Q: The target is a DUF86 domain-containing protein from Chloroflexota, with this sequence: MDERQARLIQQKLMNMDSYIGELGPYLESSLEEHLKKPGQRRIVERLAQVIIESAIDTNNLLIVASGGAPASTARQSFAAVHTMGVIDDHLLTCFRQTYLGLRNRIVRDYDVLDNKVVYLTARRLMEDARKYLGSVYRYLSEVKNQKR

The starting minibinder is: SQKEIDEEYNDIRFQANAIRFLMEYQIEGEAKLYGFKSSTVNELKSLYAKFMKYYNEIAASVEKGKSASSIRKILRKGQKVYKKAKEAVKKAQ

Predicted structure:
Amino acid sequence: MDERQARLIQQKLMNMDSYIGELGPYLESSLEEHLKKPGQRRIVERLAQVIIESAIDTNNLLIVASGGAPASTARQSFAAVHTMGVIDDHLLTCFRQTYLGLRNRIVRDYDVLDNKVVYLTARRLMEDARKYLGSVYRYLSEVKNQKR
Amino acid sequence: SQKEIDEEYNDIRFQANAIRFLMEYQIEGEAKLYGFKSSTVNELKSLYAKFMKYYNEIAASVEKGKSASSIRKILRKGQKVYKKAKEAVKKAQ
């Protein structure tokens, strides 16, 4: 991994961290209080979308930096970075099980998306996205140390 | 195409997992919020166990590469279980 590739990945991680920070305040209230503020759902949906997309983009940057070709699907991108040792079984499972479908629903068919589901899923996404960030930073640190 | 298949899998898995989260919230959140009787909580836990059998079958079917059509049939069975859970919550409120 050259210095330019590492900087591009780090910029993606910084942006993702910023979106997680923006998301937090909207999810501190209880579900019942959140449901009284329907405009906040749309903000939560937008932030969830860009967080998930940032993870997909980061996956493909890591794959290319390792000498591979970008994955043809988002599911394959998570499988690839899992095989590379970037993410554990939990992160692979939760993104493929929940968050990729959430993102698709937000983009295509948001009018039928349940407000409770958005809230409950976004709270878990915030925790799992932080773990994803930590996993990628750990991986980048290990790659840098091997070049020494 | 593999992209269309993967998008179908993403959709099915999300719908199943959304139901899982909602049923867990019925048991862990709404039961406390509305003070459900223990008979109602036990009914919800029983329905959750039944749903989780379908949930796990969906997960296994995706991993085996089964058709989206066959997996959606399993999802519909889980959705019927969730409908019963919603009716139980409505009656208990």

A: All structures and outcomes discussed here are computed predictions, and none is an experimental measurement.

Q: How does the binder mutation D6E fare?

A: It is far inferior to the starting design by the score. Asp6, in the binder's first helix, hydrogen-bonds to the target's Thr73 and rests against Thr73 and Arg75. With glutamate, the model cannot place the binder reliably. The charge is unchanged, so the extra length may be the problem. The starting design remains the baseline.

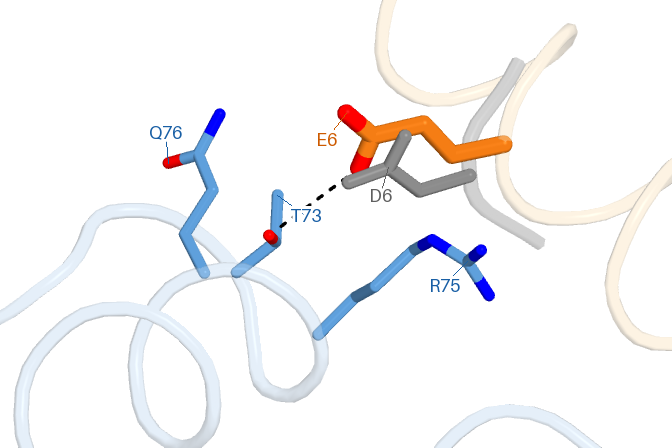
D6E near Thr73, Arg75 and Gln76, with the old side chain gray, the new one orange and target residues blue. The close-ups each come from a single predicted structure, whose polar contacts are dashed; some don't hold up in repeat predictions, and the text doesn't count them.

Q: What about F14L?

A: By the score, this candidate is far inferior. The binder's Phe14, also in the first helix, lies against the target's Thr98, Gly101, Leu102, Arg105, Leu113 and Val117. Leucine gives no dependable binding pose. It is hydrophobic too, but probably cannot cover that patch as a flat ring does.

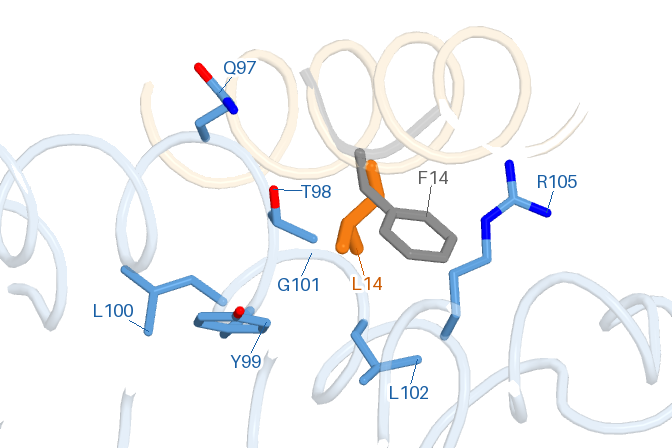
F14L laid onto the baseline pose, near target Thr98, Gly101, Leu102 and Arg105.

Q: And E7K/R20Q/E30Q?

A: The combination is far inferior by the score. In the baseline, Glu7 grazes the target's Asn104, Arg20 sits near the like-charged target Arg124, and Glu30 forms a salt bridge with target Lys116 while lying near target Glu32. The mutations would remove two possible repulsions, but also the bridge, and add a positive charge at position 7. The pose becomes uncertain, and no one mutation can be blamed from this candidate.

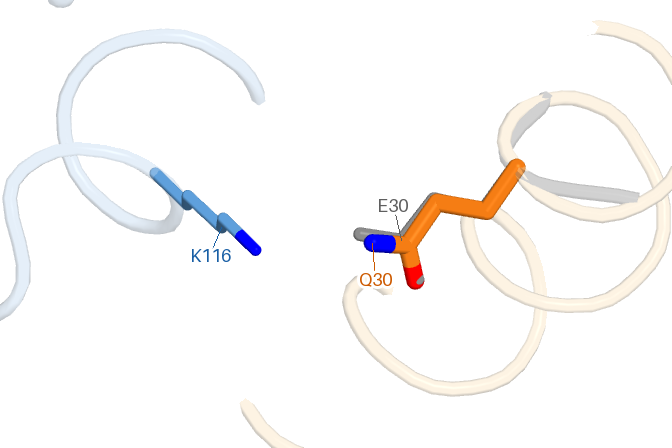
E30Q laid onto the baseline pose, beside target Lys116.

Q: What does F14M do?

A: It comes out far inferior by the score. The contacts of Phe14 around the target's Gly101 and Leu102 give way to an unresolved binding mode. A flexible hydrophobic chain seems no more able than leucine to replace the ring.

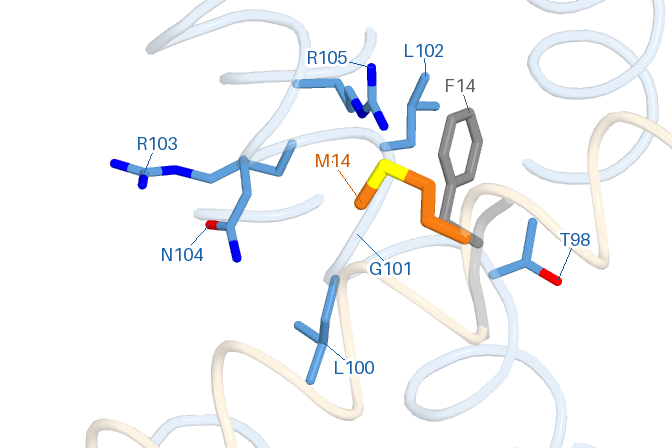
F14M laid onto the baseline pose, near target Thr98, Gly101, Leu102 and Arg105.

Q: How does A18S compare?

A: It is far superior by the score and becomes the baseline. Binder position 18, in the first helix, touches the target's Val117 as either alanine or serine, and the added hydroxyl shows no hydrogen bond to the target. Elsewhere, the binder's Tyr9 meets target Arg75, while its Phe21 leaves target Thr98. These small shifts do not explain so large a gain.

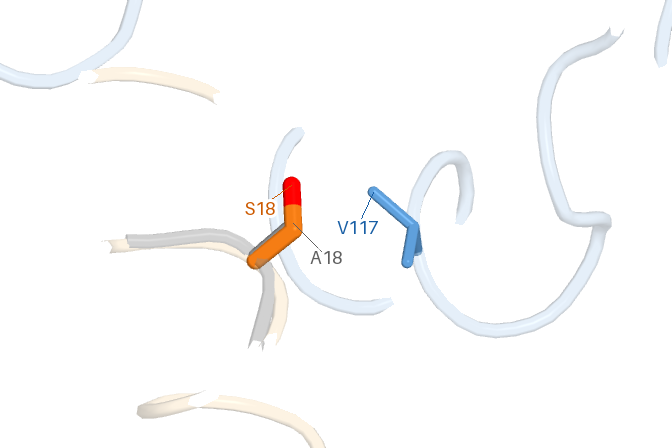
A18S beside target Val117.

Q: What happens with N10T/Y25W/E63Y?

A: This candidate is inferior to the baseline by the score. Thr10 keeps Asn10's contact with the target's Leu100 but loses its hydrogen bond and packing with Arg75. Trp25 lies against target Leu31 and Leu120 as Tyr25 does, but lacks the hydrogen bond to Glu32. In the binder's second helix, Tyr63 finds no lasting partner to replace Glu63's salt bridge with target Arg96. Although Phe21 regains target Thr98, the lost polar interactions plausibly cost more, in shares that cannot be separated.

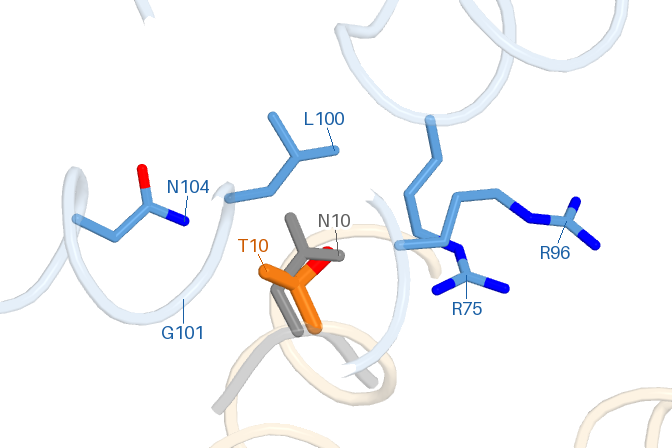
N10T near target Arg75, Leu100 and Asn104.

Q: And F14I?

A: The score rates it far inferior. In this baseline, Phe14 covers its usual patch and also makes a backbone-to-backbone hydrogen bond with the target's Gln97. Isoleucine leaves the binder without a trustworthy placement. It branches close to the backbone and has no ring, so it probably fits this surface poorly.

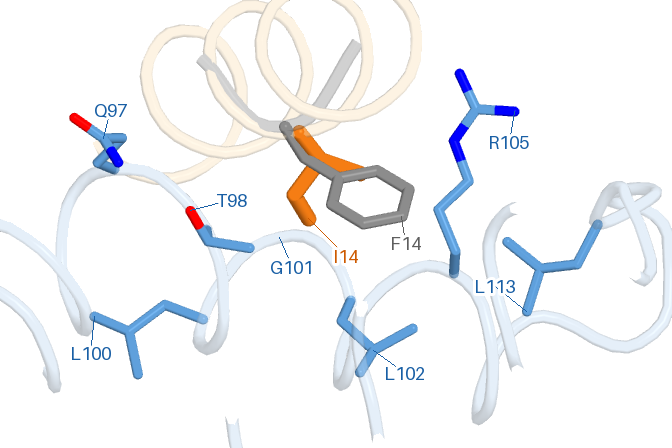
F14I laid onto the baseline pose, near target Gln97, Gly101, Leu102 and Leu113.

Q: What comes of Q2N?

A: The two designs are about level by the score, so the baseline stays. At the start of the binder's first helix, either amide only brushes the target's Thr73 and Gln76, leaving little for a shorter chain to disturb.

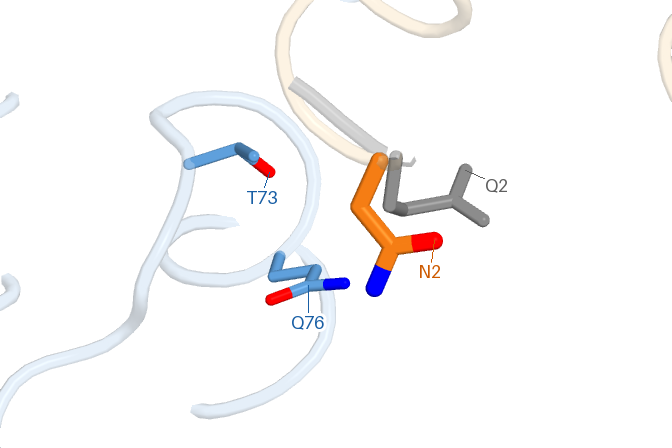
Q2N near target Thr73 and Gln76.

Q: How does E7K do alone?

A: It is far inferior by the score. Glu7 lightly touches the target's Asn104 and Arg108, whereas Lys7 grazes only Asn104. The binder also loses Tyr9's contact with target Arg75, and the hydrogen bonds from Arg13 and the Phe14 backbone to target Gln97. A positive charge near Arg108 may be repelled and unsettle the helix's fit, which could also have contributed to the earlier result for E7K/R20Q/E30Q.

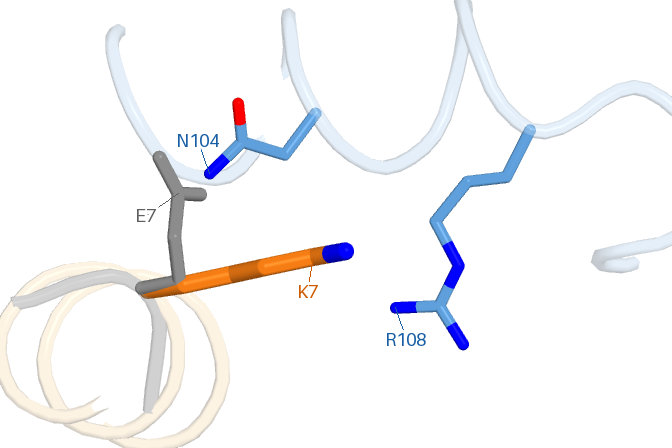
E7K near target Asn104 and Arg108.

Q: What about D6L/F14H/N17Y?

A: By the score it is far inferior, and no convincing pose emerges. Leucine cannot make Asp6's hydrogen bond to the target's Thr73, and histidine is smaller and more polar than Phe14. Tyrosine adds bulk where Asn17 fits against target Gln97 and Thr98 and hydrogen-bonds to the latter. Any of these could contribute.

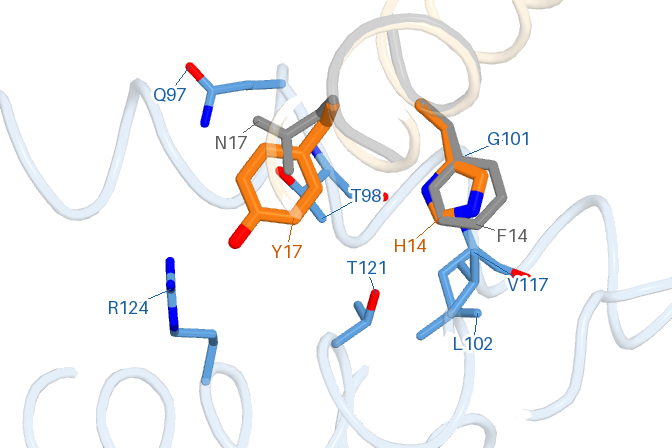
F14H and N17Y laid onto the baseline pose, near target Gln97, Thr98, Leu102 and Val117.

Q: And Y34E?

A: That candidate is far inferior by the score. Tyr34, late in the binder's first helix, only skims the target's Glu32. Glu34 has no persistent target contact, and the binder's Tyr9 loses target Arg75. Repulsion from Glu32 or poorer packing within the binder is possible, but the contacts alone do not account for the size of the drop.

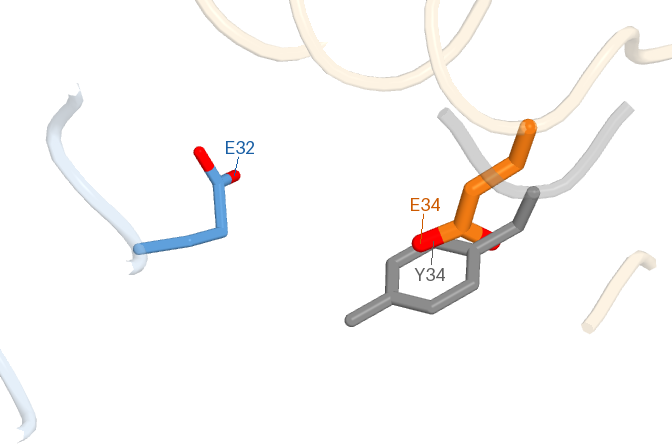
Y34E near target Glu32.

Q: How does R13M turn out?

A: Superior by the score, it becomes the new baseline, with A18S retained. Met13 lies against the target's Gln97 as Arg13 does, though without the hydrogen bond. The binder's Asn17 trades its packing on Gln97 and its bond to target Thr98 for a bond to the Gln97 backbone. Phe21 returns to Thr98, and Tyr9 leaves target Arg75. An uncharged chain may suit a target surface this rich in arginine.

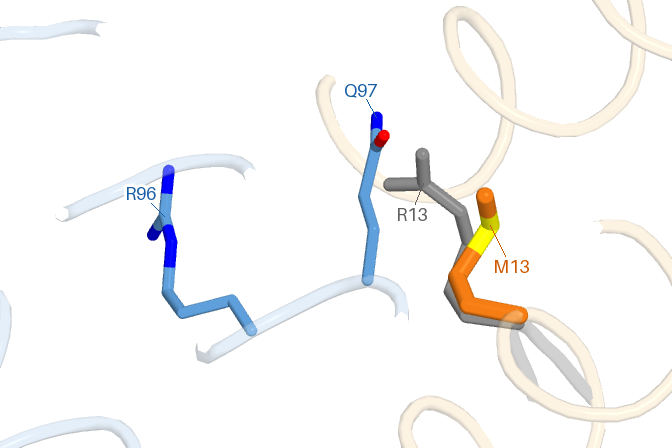
R13M beside target Arg96 and Gln97.

Q: What is the effect of Q15Y?

A: The score is essentially unchanged, and the mutation is not kept. The binder's Gln15 has only a glancing contact with the target's Arg105, and tyrosine makes no consistent one, so the ring seems to add nothing.

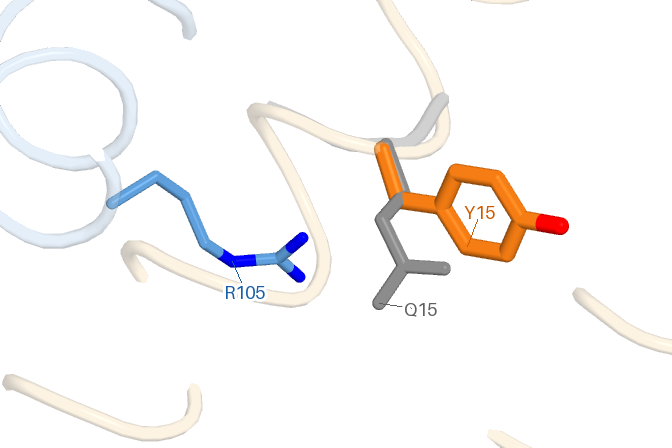
Q15Y near target Arg105.

Q: And E7D/Q15D/N17S?

A: This candidate is superior by the score, and all three mutations join the baseline. Position 7 exchanges a salt bridge with the target's Arg108, which Glu7 makes in the preceding baseline, for a hydrogen bond to Asn104. Asp15 turns a faint contact with target Arg105 into a salt bridge. Ser17 keeps the bond to the target's Gln97 backbone, and both hydrogen-bonds to and rests against Thr98.

Elsewhere, the binder's Asp11 pairs with Arg108, its Glu63 pairs with target Arg75, and its Tyr55 settles against Gln97, while the Phe14 backbone bond is lost. The richer polar network probably helps, but the credit belongs to the set.

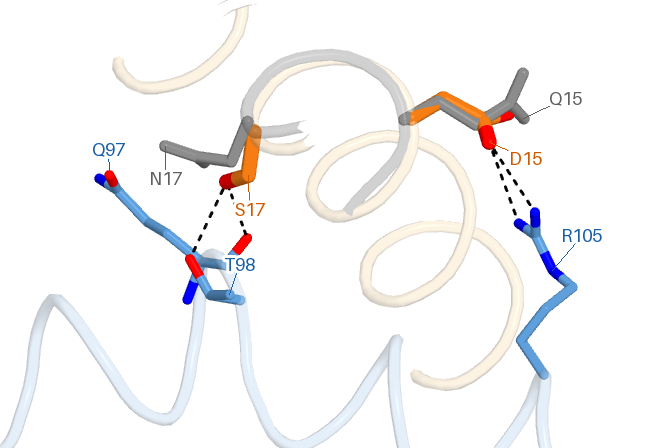
N17S and Q15D near target Gln97, Thr98 and Arg105.

Q: What does N10D do?

A: By the score it is on a par with the baseline, which stays. Asp10 replaces Asn10's hydrogen bond and packing on the target's Arg75 with a salt bridge, and still touches Leu100. The binder's Ser17 loses its packing on target Thr98. Either of these similarly shaped side chains seems an adequate partner for Arg75.

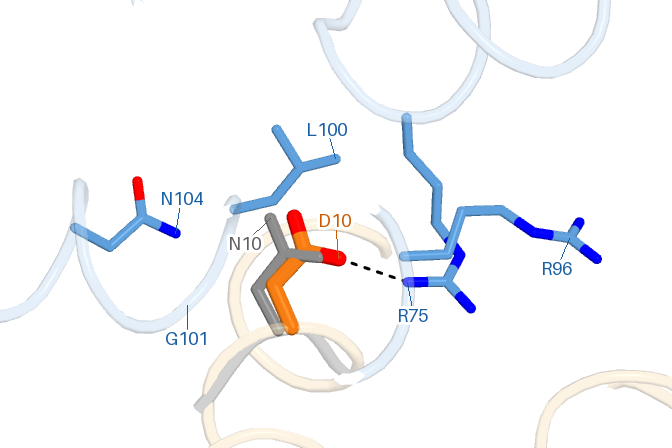
N10D near target Arg75 and Leu100.

Q: How about Q2E?

A: It makes no real difference to the score and is not carried forward. Where Gln2 brushes the target's Thr73 and Gln76, Glu2 hydrogen-bonds to Gln76, and the binder's Tyr9 regains target Arg75. A bond at the exposed end of a helix may be worth little, since water competes for it.

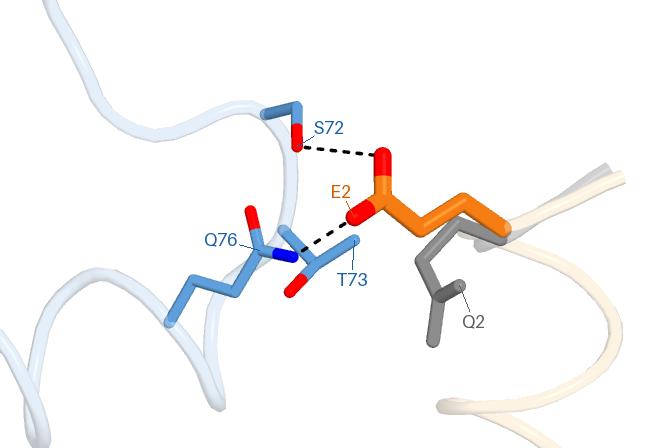
Q2E near target Ser72, Thr73 and Gln76.

Q: What happens with Q2L/F14S/L22P?

A: The result is far inferior by the score, with no reliable pose. Gln2 has little contact to lose, but serine removes the Phe14 ring from its broad patch. Proline replaces Leu22, which lies against the target's Lys116 and Val117, and is likely to distort the binder's first helix. Either of those two mutations might be enough, though neither is isolated here.

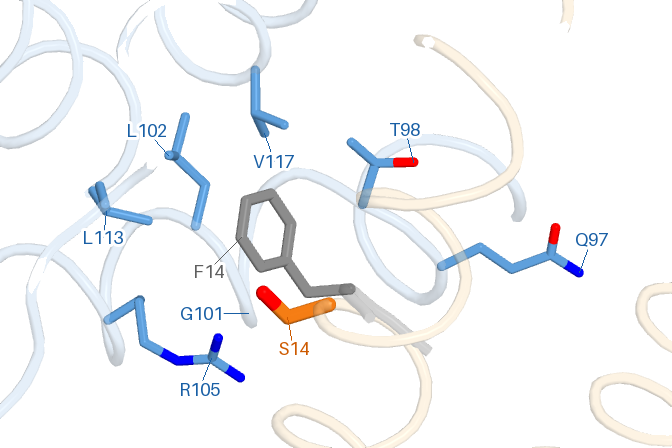
F14S laid onto the baseline pose, near target Thr98, Gly101, Leu102 and Val117.

Q: And D7L?

A: It roughly ties by the score, so the baseline keeps Asp7. The hydrogen bond to the target's Asn104 dwindles to a light touch. The binder's Tyr9 gains target Arg75, while Phe14 loses target Thr98 and Glu63 loses its bridge to Arg75. Position 7 apparently needs neither that hydrogen bond nor a negative charge, which suggests that lysine's positive charge is what hurts there.

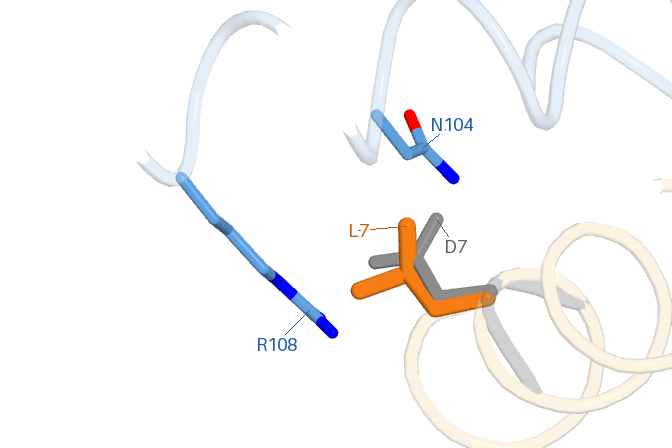
D7L near target Asn104 and Arg108.

Q: Which design is best overall?

A: The one carrying E7D/R13M/Q15D/N17S/A18S. It is far superior to the starting design by the score, and its interface is predicted with confidence. Its sequence is: SQKEIDDEYNDIMFDASSIRFLMEYQIEGEAKLYGFKSSTVNELKSLYAKFMKYYNEIAASVEKGKSASSIRKILRKGQKVYKKAKEAVKKAQ

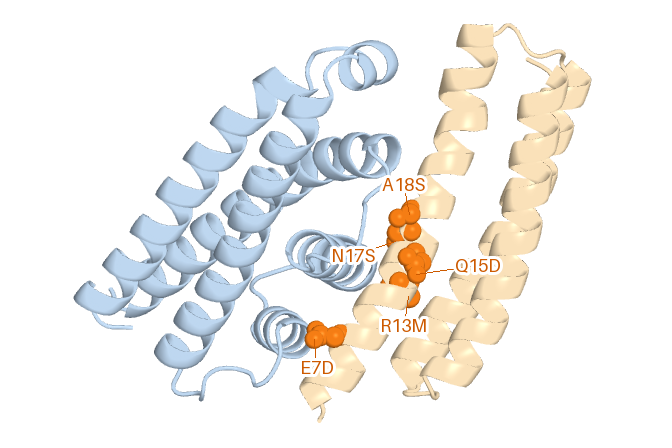
The final complex, with the target pale blue, the binder pale orange and the side chains that differ from the start as orange spheres.

Q: What does this target want from a binder?

A: The predictions favor a helix centered on Phe14, whose ring covers the target surface around Gly101, Leu102 and Leu113. Further along the binder, Phe21, Leu22 and Tyr25 extend the packing over target Val117, Leu120 and Leu31. Serine is strongly favored over alanine at binder position 18, for reasons that remain unclear, and methionine is favored over arginine at 13.

Around this core, the favored design meets the target's positive charges with acids: Asp11 with Arg105 and Arg108, Asp15 with Arg105, Glu24 with Arg124, Glu30 with Lys116, and Glu63 with Arg75 and Arg96. Short polar side chains fit elsewhere, with Asp6 at target Thr73, asparagine or aspartate at position 10 facing Arg75, and Ser17 at Gln97 and Thr98. The support for Asp15 and Ser17 comes only from a combined candidate. Position 2 tolerates several polar residues, and position 7 accepts an acid or leucine.

The predictions argue against replacing Phe14 with an aliphatic chain, lengthening Asp6 to glutamate, putting lysine at 7 or putting glutamate at 34. On general chemical grounds, proline is also best kept out of the middle of the binding helix.